Stepwise editing of a minibinder against UPF0250 protein RP29_08715

The target was UPF0250 protein RP29_08715 from Acidovorax.

Target sequence: MTSSVPPSSNGLDDTTPDPRKDSLIEYPCLFPVKVMGLKTDDFFLQMAALAQRHDPFLDPASIAQRDSSSGKYISLTITITATSREHLDNFYRALTSHPLVKYAL

Starting binder sequence: QESAALRRKLARAPARTRRRLERVLNRIVNGLGFDREEAERALLAALAYRIDRPVEDLDLEDIARRHRELLRQ

This is the structural model for those sequences.
Amino acid sequence: MTSSVPPSSNGLDDTTPDPRKDSLIEYPCLFPVKVMGLKTDDFFLQMAALAQRHDPFLDPASIAQRDSSSGKYISLTITITATSREHLDNFYRALTSHPLVKYAL
Amino acid sequence: QESAALRRKLARAPARTRRRLERVLNRIVNGLGFDREEAERALLAALAYRIDRPVEDLDLEDIARRHRELLRQ
């Protein structure tokens, strides 16, 4: 078993899920990330290439696009198949460090 | 319909948490000109990622109690 202590105590600290409160993201999963920047052809191409480096099966045609009201900015919804928390962290880090990205959500 | 549910989640958040989220939303909506409902959904997805929970299970009151540092942006 189990610990050498009867199970009435804290073996349940952070590892006992409360399905209504502390659910973890289950991997793999489809995870949508919104990336916003100035609307240029270069922005879309660079974001698609970056996304494909992190998810080689991603189809660039699947990237949803929405213009800002003035047409100056664009929001891309990039849905990757995230295989782990580390994978998703690496993708977010690449997005937030990219000079063309104003926001990555 | 779906956006109404998201807006209800934001309205139930504690005031301090709501103000921080509203600042981010204001920059996206009024600063960049994006739709508020879409910005809200994106923000909730980002919060779900940061606390490692599915978006469907988000509770902003609970996030404010447990993860104050995640709301500093």
């Amino acid at each position: 078993m189990t610990s050498s202590v009867p199970p009435s105590s804290n073996g349940l600290d952070d590892t006992t899920p409360d399905p209504r409160k502390d659910s973890l993201i289950e991997y793999p999963c489809l995870f949508p990330v919104k990336v916003m920047g100035l609307k240029t052809d270069d922005f879309f191409l660079q974001m698609a290439a970056l996304a494909q480096r992190h998810d080689p099966f991603l189809d660039p045609a699947s990237i949803a696009q929405r213009d800002s009201s003035s047409g100056k900015y664009i929001s891309l919804t990039i849905t990757i198949t995230a295989t782990s928390r580390e994978h998703l962290d690496n993708f977010y880090r690449a997005l937030t460090s990219h000079p063309l990205v104003k926001y990555a959500l | 319909q779906e956006s109404a549910a998201l807006r209800r989640k934001l309205a139930r958040a504690p005031a301090r948490t709501r103000r921080r989220l509203e600042r981010v939303l204001n920059r996206i909506v009024n600063g960049l000109g994006f739709d508020r409902e879409e910005a809200e959904r994106a923000l909730l997805a980002a919060l779900a990622y940061r606390i490692d929970r599915p978006v469907e299970d988000l509770d902003l009151e609970d996030i404010a109690r447990r993860h104050r540092e995640l709301l500093r942006q």

Every structure and effect reported here rests on computational prediction, not measurement.

1. The first step combined I28L and E38R. Binder I28, in helix 2, rested against target M36 and Y103, while E38, in helix 3, formed a salt bridge with target R66. The upshot was that predicted binding deteriorated sharply, leaving the starting design as the incumbent. The variant could not be placed reliably. Charge reversal probably set R38 against target R66, although the two edits were not separated.

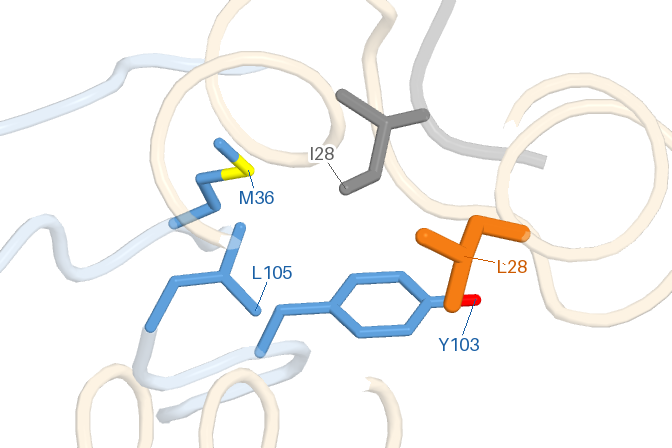
I28L overlaid on the earlier pose, with the old side chain gray, the new one orange, and target M36, Y103 and L105 blue. Here and below, any dashes link polar atoms that lie close in one sampled model; the text goes by what most predictions agree on, which may be fewer bonds.

2. Next came A42L and R53F. Binder A42, in helix 3, sat against target K34 and L105, and loop residue R53 grazed target R20, D22, S23 and I25. Relative to the incumbent, predicted affinity was lowered, and both edits were dropped. No dependable pose emerged. Leucine may have been too large for the alanine's space, but R53F could also have been responsible.

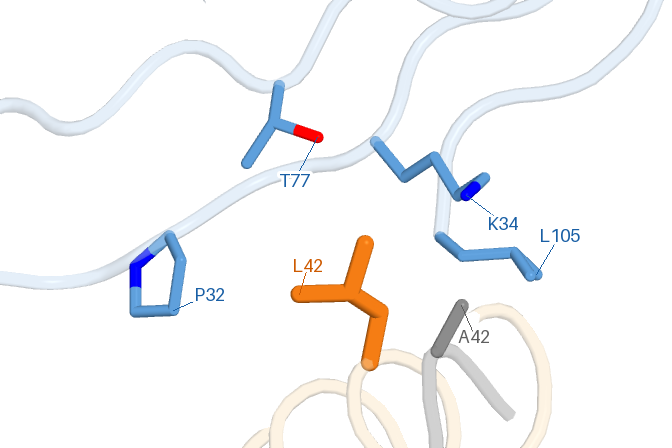
A42L with target P32, K34, T77 and L105.

3. A39M lengthened a helix 3 side chain that had no consistent target contact. Under this edit, the modelled interface became stronger, and the variant became the incumbent. M39 lay against target K34 and M36, suggesting that its flexible, nonpolar chain filled unused space over the target's strand. Binder E38 gained packing and a salt bridge with target K34, and binder P54 reached target L24, although binder L32 left target M36.

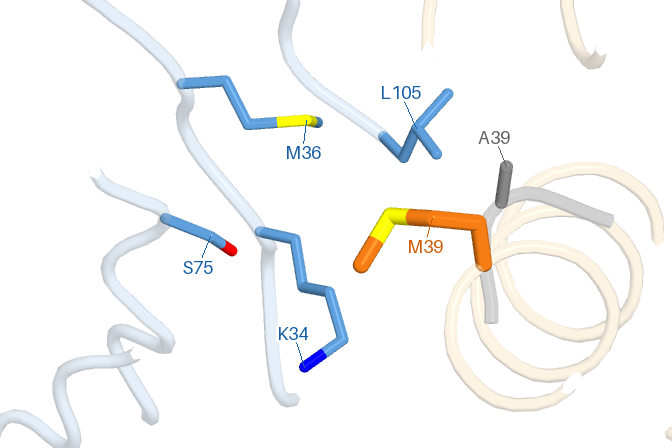
A39M with target K34, M36, S75 and L105.

4. E38W and R53W introduced two tryptophans. Binder E38 had bridged target K34 and R66, whereas R53 only brushed target L24 and I25. After these edits, the binder showed a large loss in predicted affinity, and neither was kept. In a shifted pose, W38 lay against target K34, R66 and S75, while W53 found no lasting partner and binder I28, M39 and A42 each lost a contact. Aromatic packing was probably a poor substitute for the salt bridges.

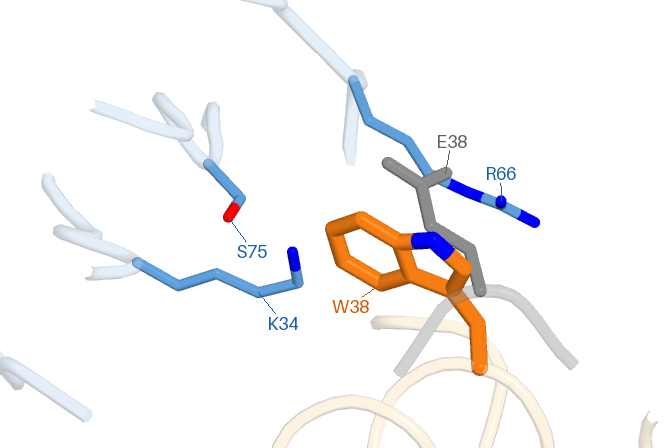
E38W with target K34, R66 and S75.

5. F34T and Y49N replaced two aromatic residues. Binder F34, in the loop after helix 2, nestled among target M36, D67, S68, Y73, I74 and S75. Y49, in helix 3, contacted target F31, R85, L88 and Y92 and hydrogen-bonded to R85 and D89. With this pair, the binder ended up binding far worse in the prediction, and the incumbent stood. No reliable placement was found, plausibly because small polar residues could not cover the surfaces the rings had occupied.

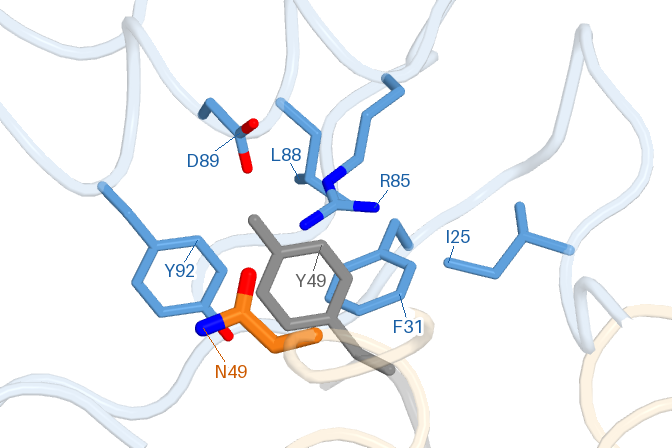
Y49N with target I25, F31, R85, L88, D89 and Y92.

6. E38I and R50E both fell in helix 3, where E38 paired with target K34 and R66, and R50 lightly touched target R85 and A104. The variant's predicted engagement with the target faded markedly, so it was set aside. Its position was too uncertain to assign contacts. Removing the acid that faced two basic target residues was a likely cause, though R50E may have contributed.

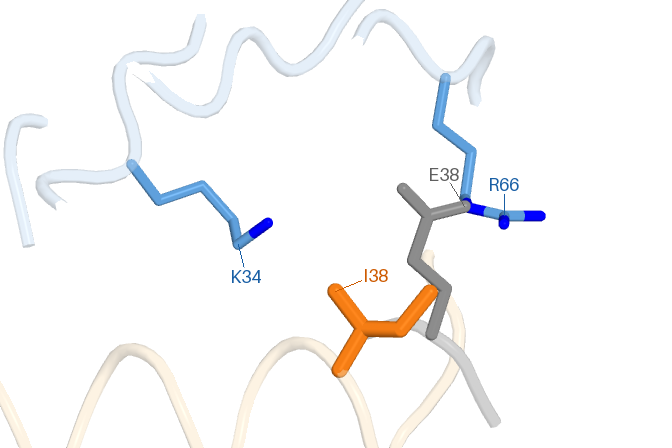
E38I with target K34 and R66.

7. L43Q and Y49M also altered helix 3. Binder L43 skimmed target L105, and Y49 occupied the patch around target F31 and Y92. On balance, predicted binding held about steady, and the incumbent was retained. The pose shifted, with Q43 against target L105 and M49 keeping only target F31. New contacts from binder V24 to target Y103 and from binder D52 to the backbone of target L24 may have compensated. The tyrosine thus appeared replaceable, casting suspicion on F34T in step 5 without isolating it.

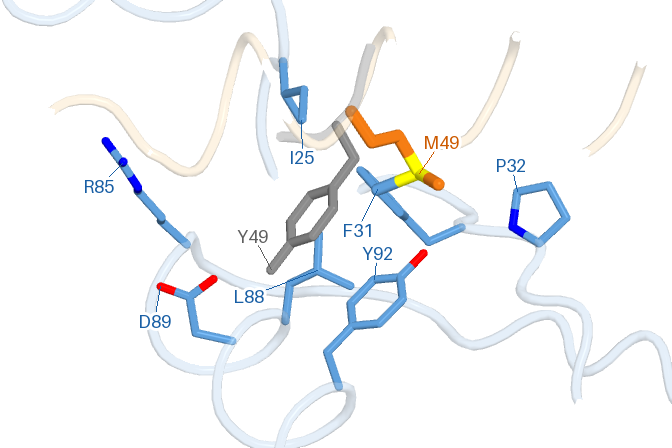
Y49M with target I25, F31, P32, R85, L88, D89 and Y92.

8. I28R placed a charge in helix 2, where isoleucine had contacted target M36, Y103 and L105. Computed affinity was lowered relative to the incumbent, and the edit was discarded. R28 only grazed target Y103, A104 and L105, and the binder shifted, losing packing at E38 and A42. This largely nonpolar patch probably suited a compact hydrophobic side chain better.

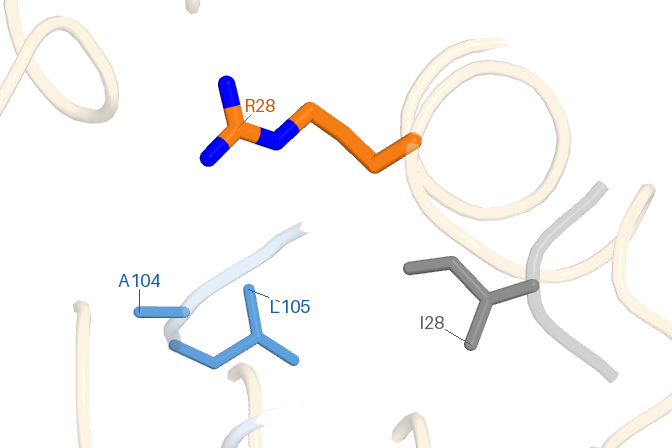
I28R with target A104 and L105, the earlier binder overlaid on the new pose.

9. L32V shortened a helix 2 residue lying against target Y73 and Y103, and E38Q neutralized the partner of target K34 and R66. Under these edits, the modelled interface became much weaker, and the incumbent remained. The binder adopted a different pose, with V32 lacking a stable contact and Q38 just reaching target A64. Since glutamine nearly matches glutamate in shape, the result again suggested a need for negative charge, although lost leucine packing could also have mattered.

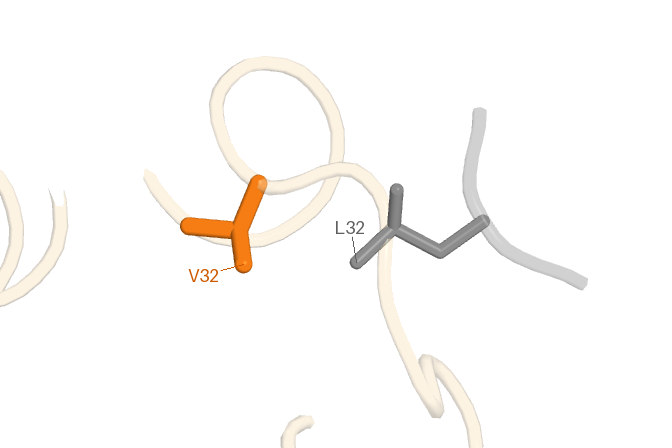
L32V, with the earlier binder overlaid on the new pose and no target residue near enough to draw.

10. A46R and Y49Q changed neighbouring turns of helix 3. Binder A46 touched target L105, while Y49 met target F31, R85, L88, D89 and Y92. After the edits, the binder showed a gain in predicted affinity, and both were carried forward. R46 kept target L105, reached Y92 and formed a salt bridge with D89. Q49 contacted target F31 and L88 and hydrogen-bonded to D89, while binder L43 settled onto target L105. The pair apparently shared the tyrosine's former role while adding a complementary charge.

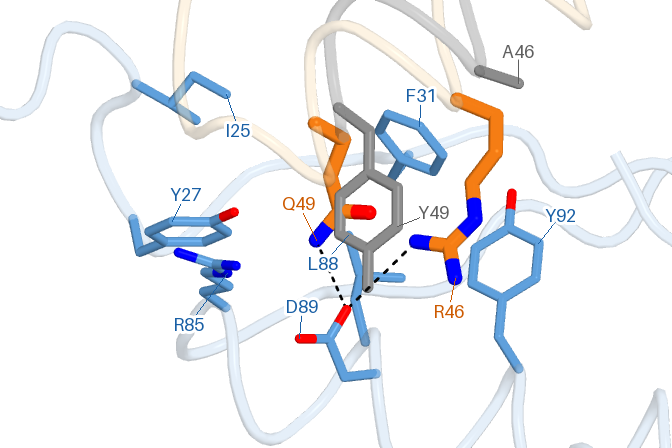
Y49Q and A46R with target I25, Y27, F31, R85, L88, D89 and Y92.

11. R66G removed a side chain from binder helix 4 that had no persistent target contact. With this edit, the binder was predicted to end up binding worse, and the incumbent was unchanged. G66 brushed target K102 in a shifted pose. Binder I51 and D52 gained contacts with target L24 and R85, respectively, as binder P54 and R50 lost theirs. Glycine can loosen a helix, but any such cost may have depended on the surrounding sequence.

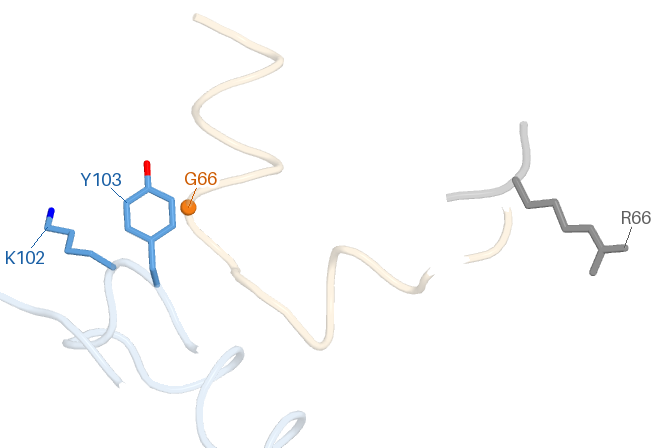
Binder R66G with target K102 and Y103, the earlier binder overlaid on the new pose.

12. A64V enlarged another helix 4 residue without a regular target partner. Modelled engagement with the target faded, and alanine was kept. V64 likewise stayed off the interface, and binder P54 lost target L24. Direct contacts offered little explanation, though beta-branched valine generally suits helices less well than alanine.

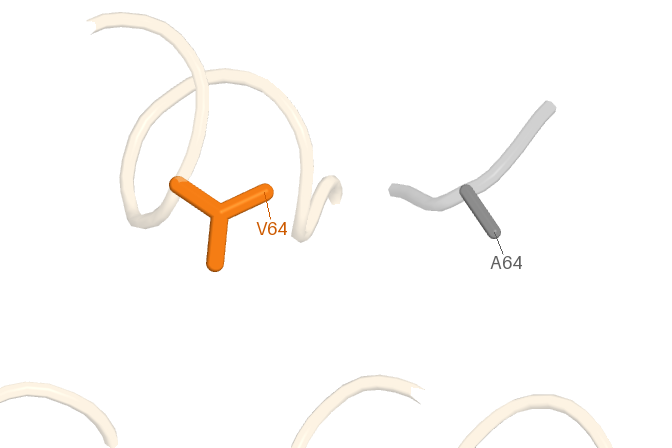
A64V, with the earlier binder overlaid on the new pose and no target residue in range.

13. R53E and D57E modified the loop after helix 3, where R53 leaned on target L24 and D57 just reached it. The result was a steep deterioration in predicted binding, and both were rejected. E53 formed a salt bridge with target R85, E57 had no stable partner, and the pose shifted. Despite new contacts elsewhere, binder R27 lost target Y103 and binder L43 lost target L105. The new charge pair may have drawn the binder away from a better arrangement.

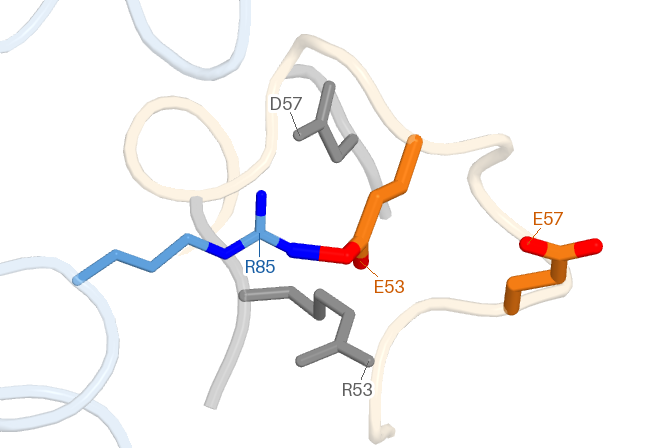
R53E and D57E with target R85, the earlier binder overlaid on the new pose.

14. D57E was then paired with R66G. Binder D57 had skimmed target L24, and binder R66 lacked a consistent contact. Against the incumbent, expected affinity was lowered, so the pair was not adopted. Neither new residue held onto the target, and binder L43, R50 and P54 lost contacts as the pose moved, suggesting an indirect effect.

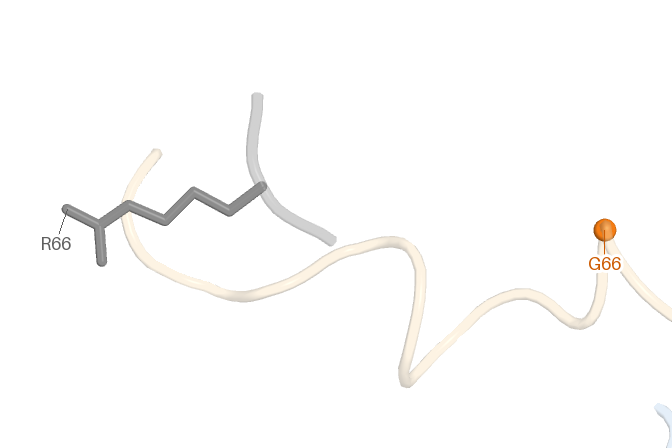
Binder R66G, with the earlier binder overlaid on the new pose and no target residue nearby.

15. E40M, in helix 3, was combined with R66G, in helix 4. Neither original binder residue made a sustained target contact. Under these edits, the predicted interface became stronger, and the variant became the incumbent. M40 and G66 also stayed off the interface. Binder R50 gained a salt bridge with target D89, while binder R27 and I28 lost target Y103 and M36, respectively. Comparison with R66G alone implicated E40M, at least alongside glycine, but the contacts did not reveal how it acted.

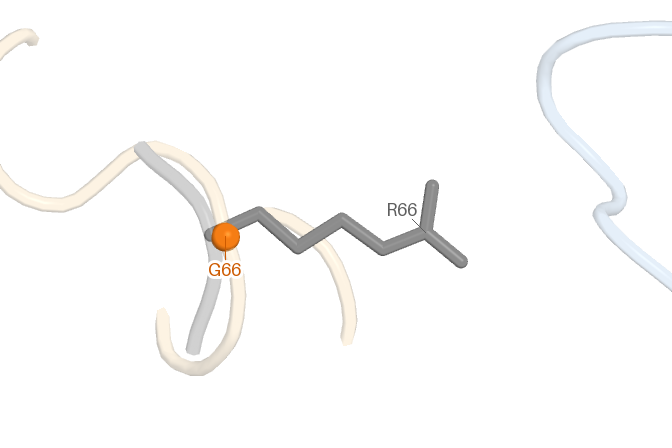
Binder R66G, with the earlier binder superposed on the new pose and no target residue close enough to show.

16. A64V was tried on the new incumbent, where binder A64 still had no steady partner on the target. After the edit, the binder showed a loss in computed affinity, and the edit was dropped. V64 made no lasting contact either, so the repeated penalty perhaps arose within the binder's own fold.

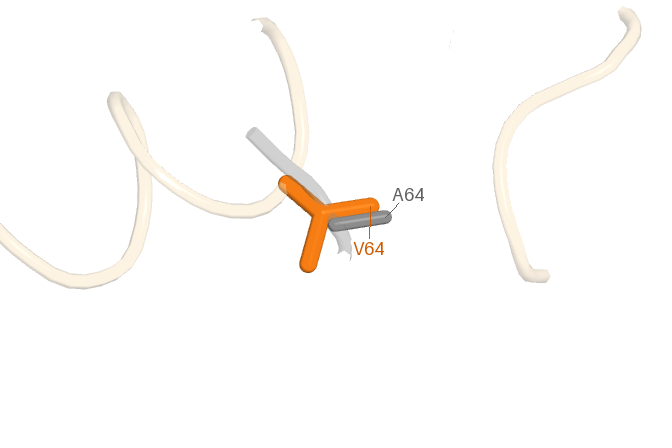
A64V, with no target residue close enough to draw.

The best design came from step 15 and carried A39M, E40M, A46R, Y49Q and R66G. It was predicted to bind far better than the starting design, with a confidently modelled interface.

Final binder sequence: QESAALRRKLARAPARTRRRLERVLNRIVNGLGFDREEMMRALLARLAQRIDRPVEDLDLEDIARGHRELLRQ

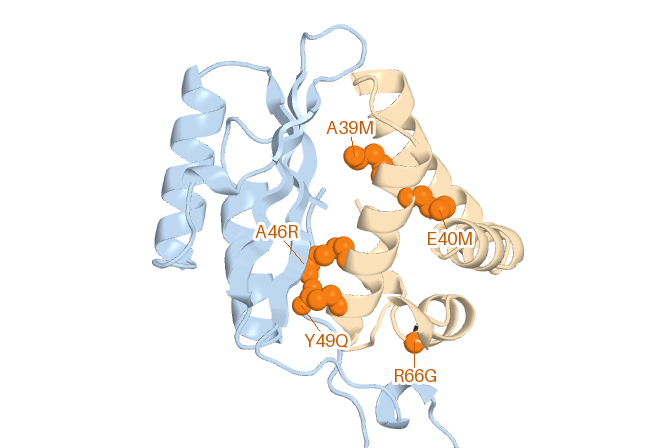
The final complex, with the target pale blue, the binder pale orange and side chains that differ from the start as orange spheres.

Overall, the predictions favored hydrophobic coverage of the target's strands around M36, Y73, Y103 and L105. This came from aliphatic binder residues at 28, 32 and 43, an aromatic ring at 34, a small residue at 42 and methionine at 39, the only edit to help when made alone. They also favored complementary charges: binder E38 facing target K34 and R66, and binder arginines near target D89. In the final model, binder R50 held that salt bridge, R46 lay against target Y92 and L105, and Q49 met target I25, F31 and L88. Backbone hydrogen bonds joined binder G33 to target S69 and binder D52 to target I25, while binder R53 and P54 rested along target S23.

The predictions disfavored arginine at binder position 28, valine at 64, and glycine at 66 without M40. Every variant that replaced E38, F34, A42 or R53 also fared worse, although each carried a second edit, so retaining these residues was the safer course rather than a demonstrated requirement.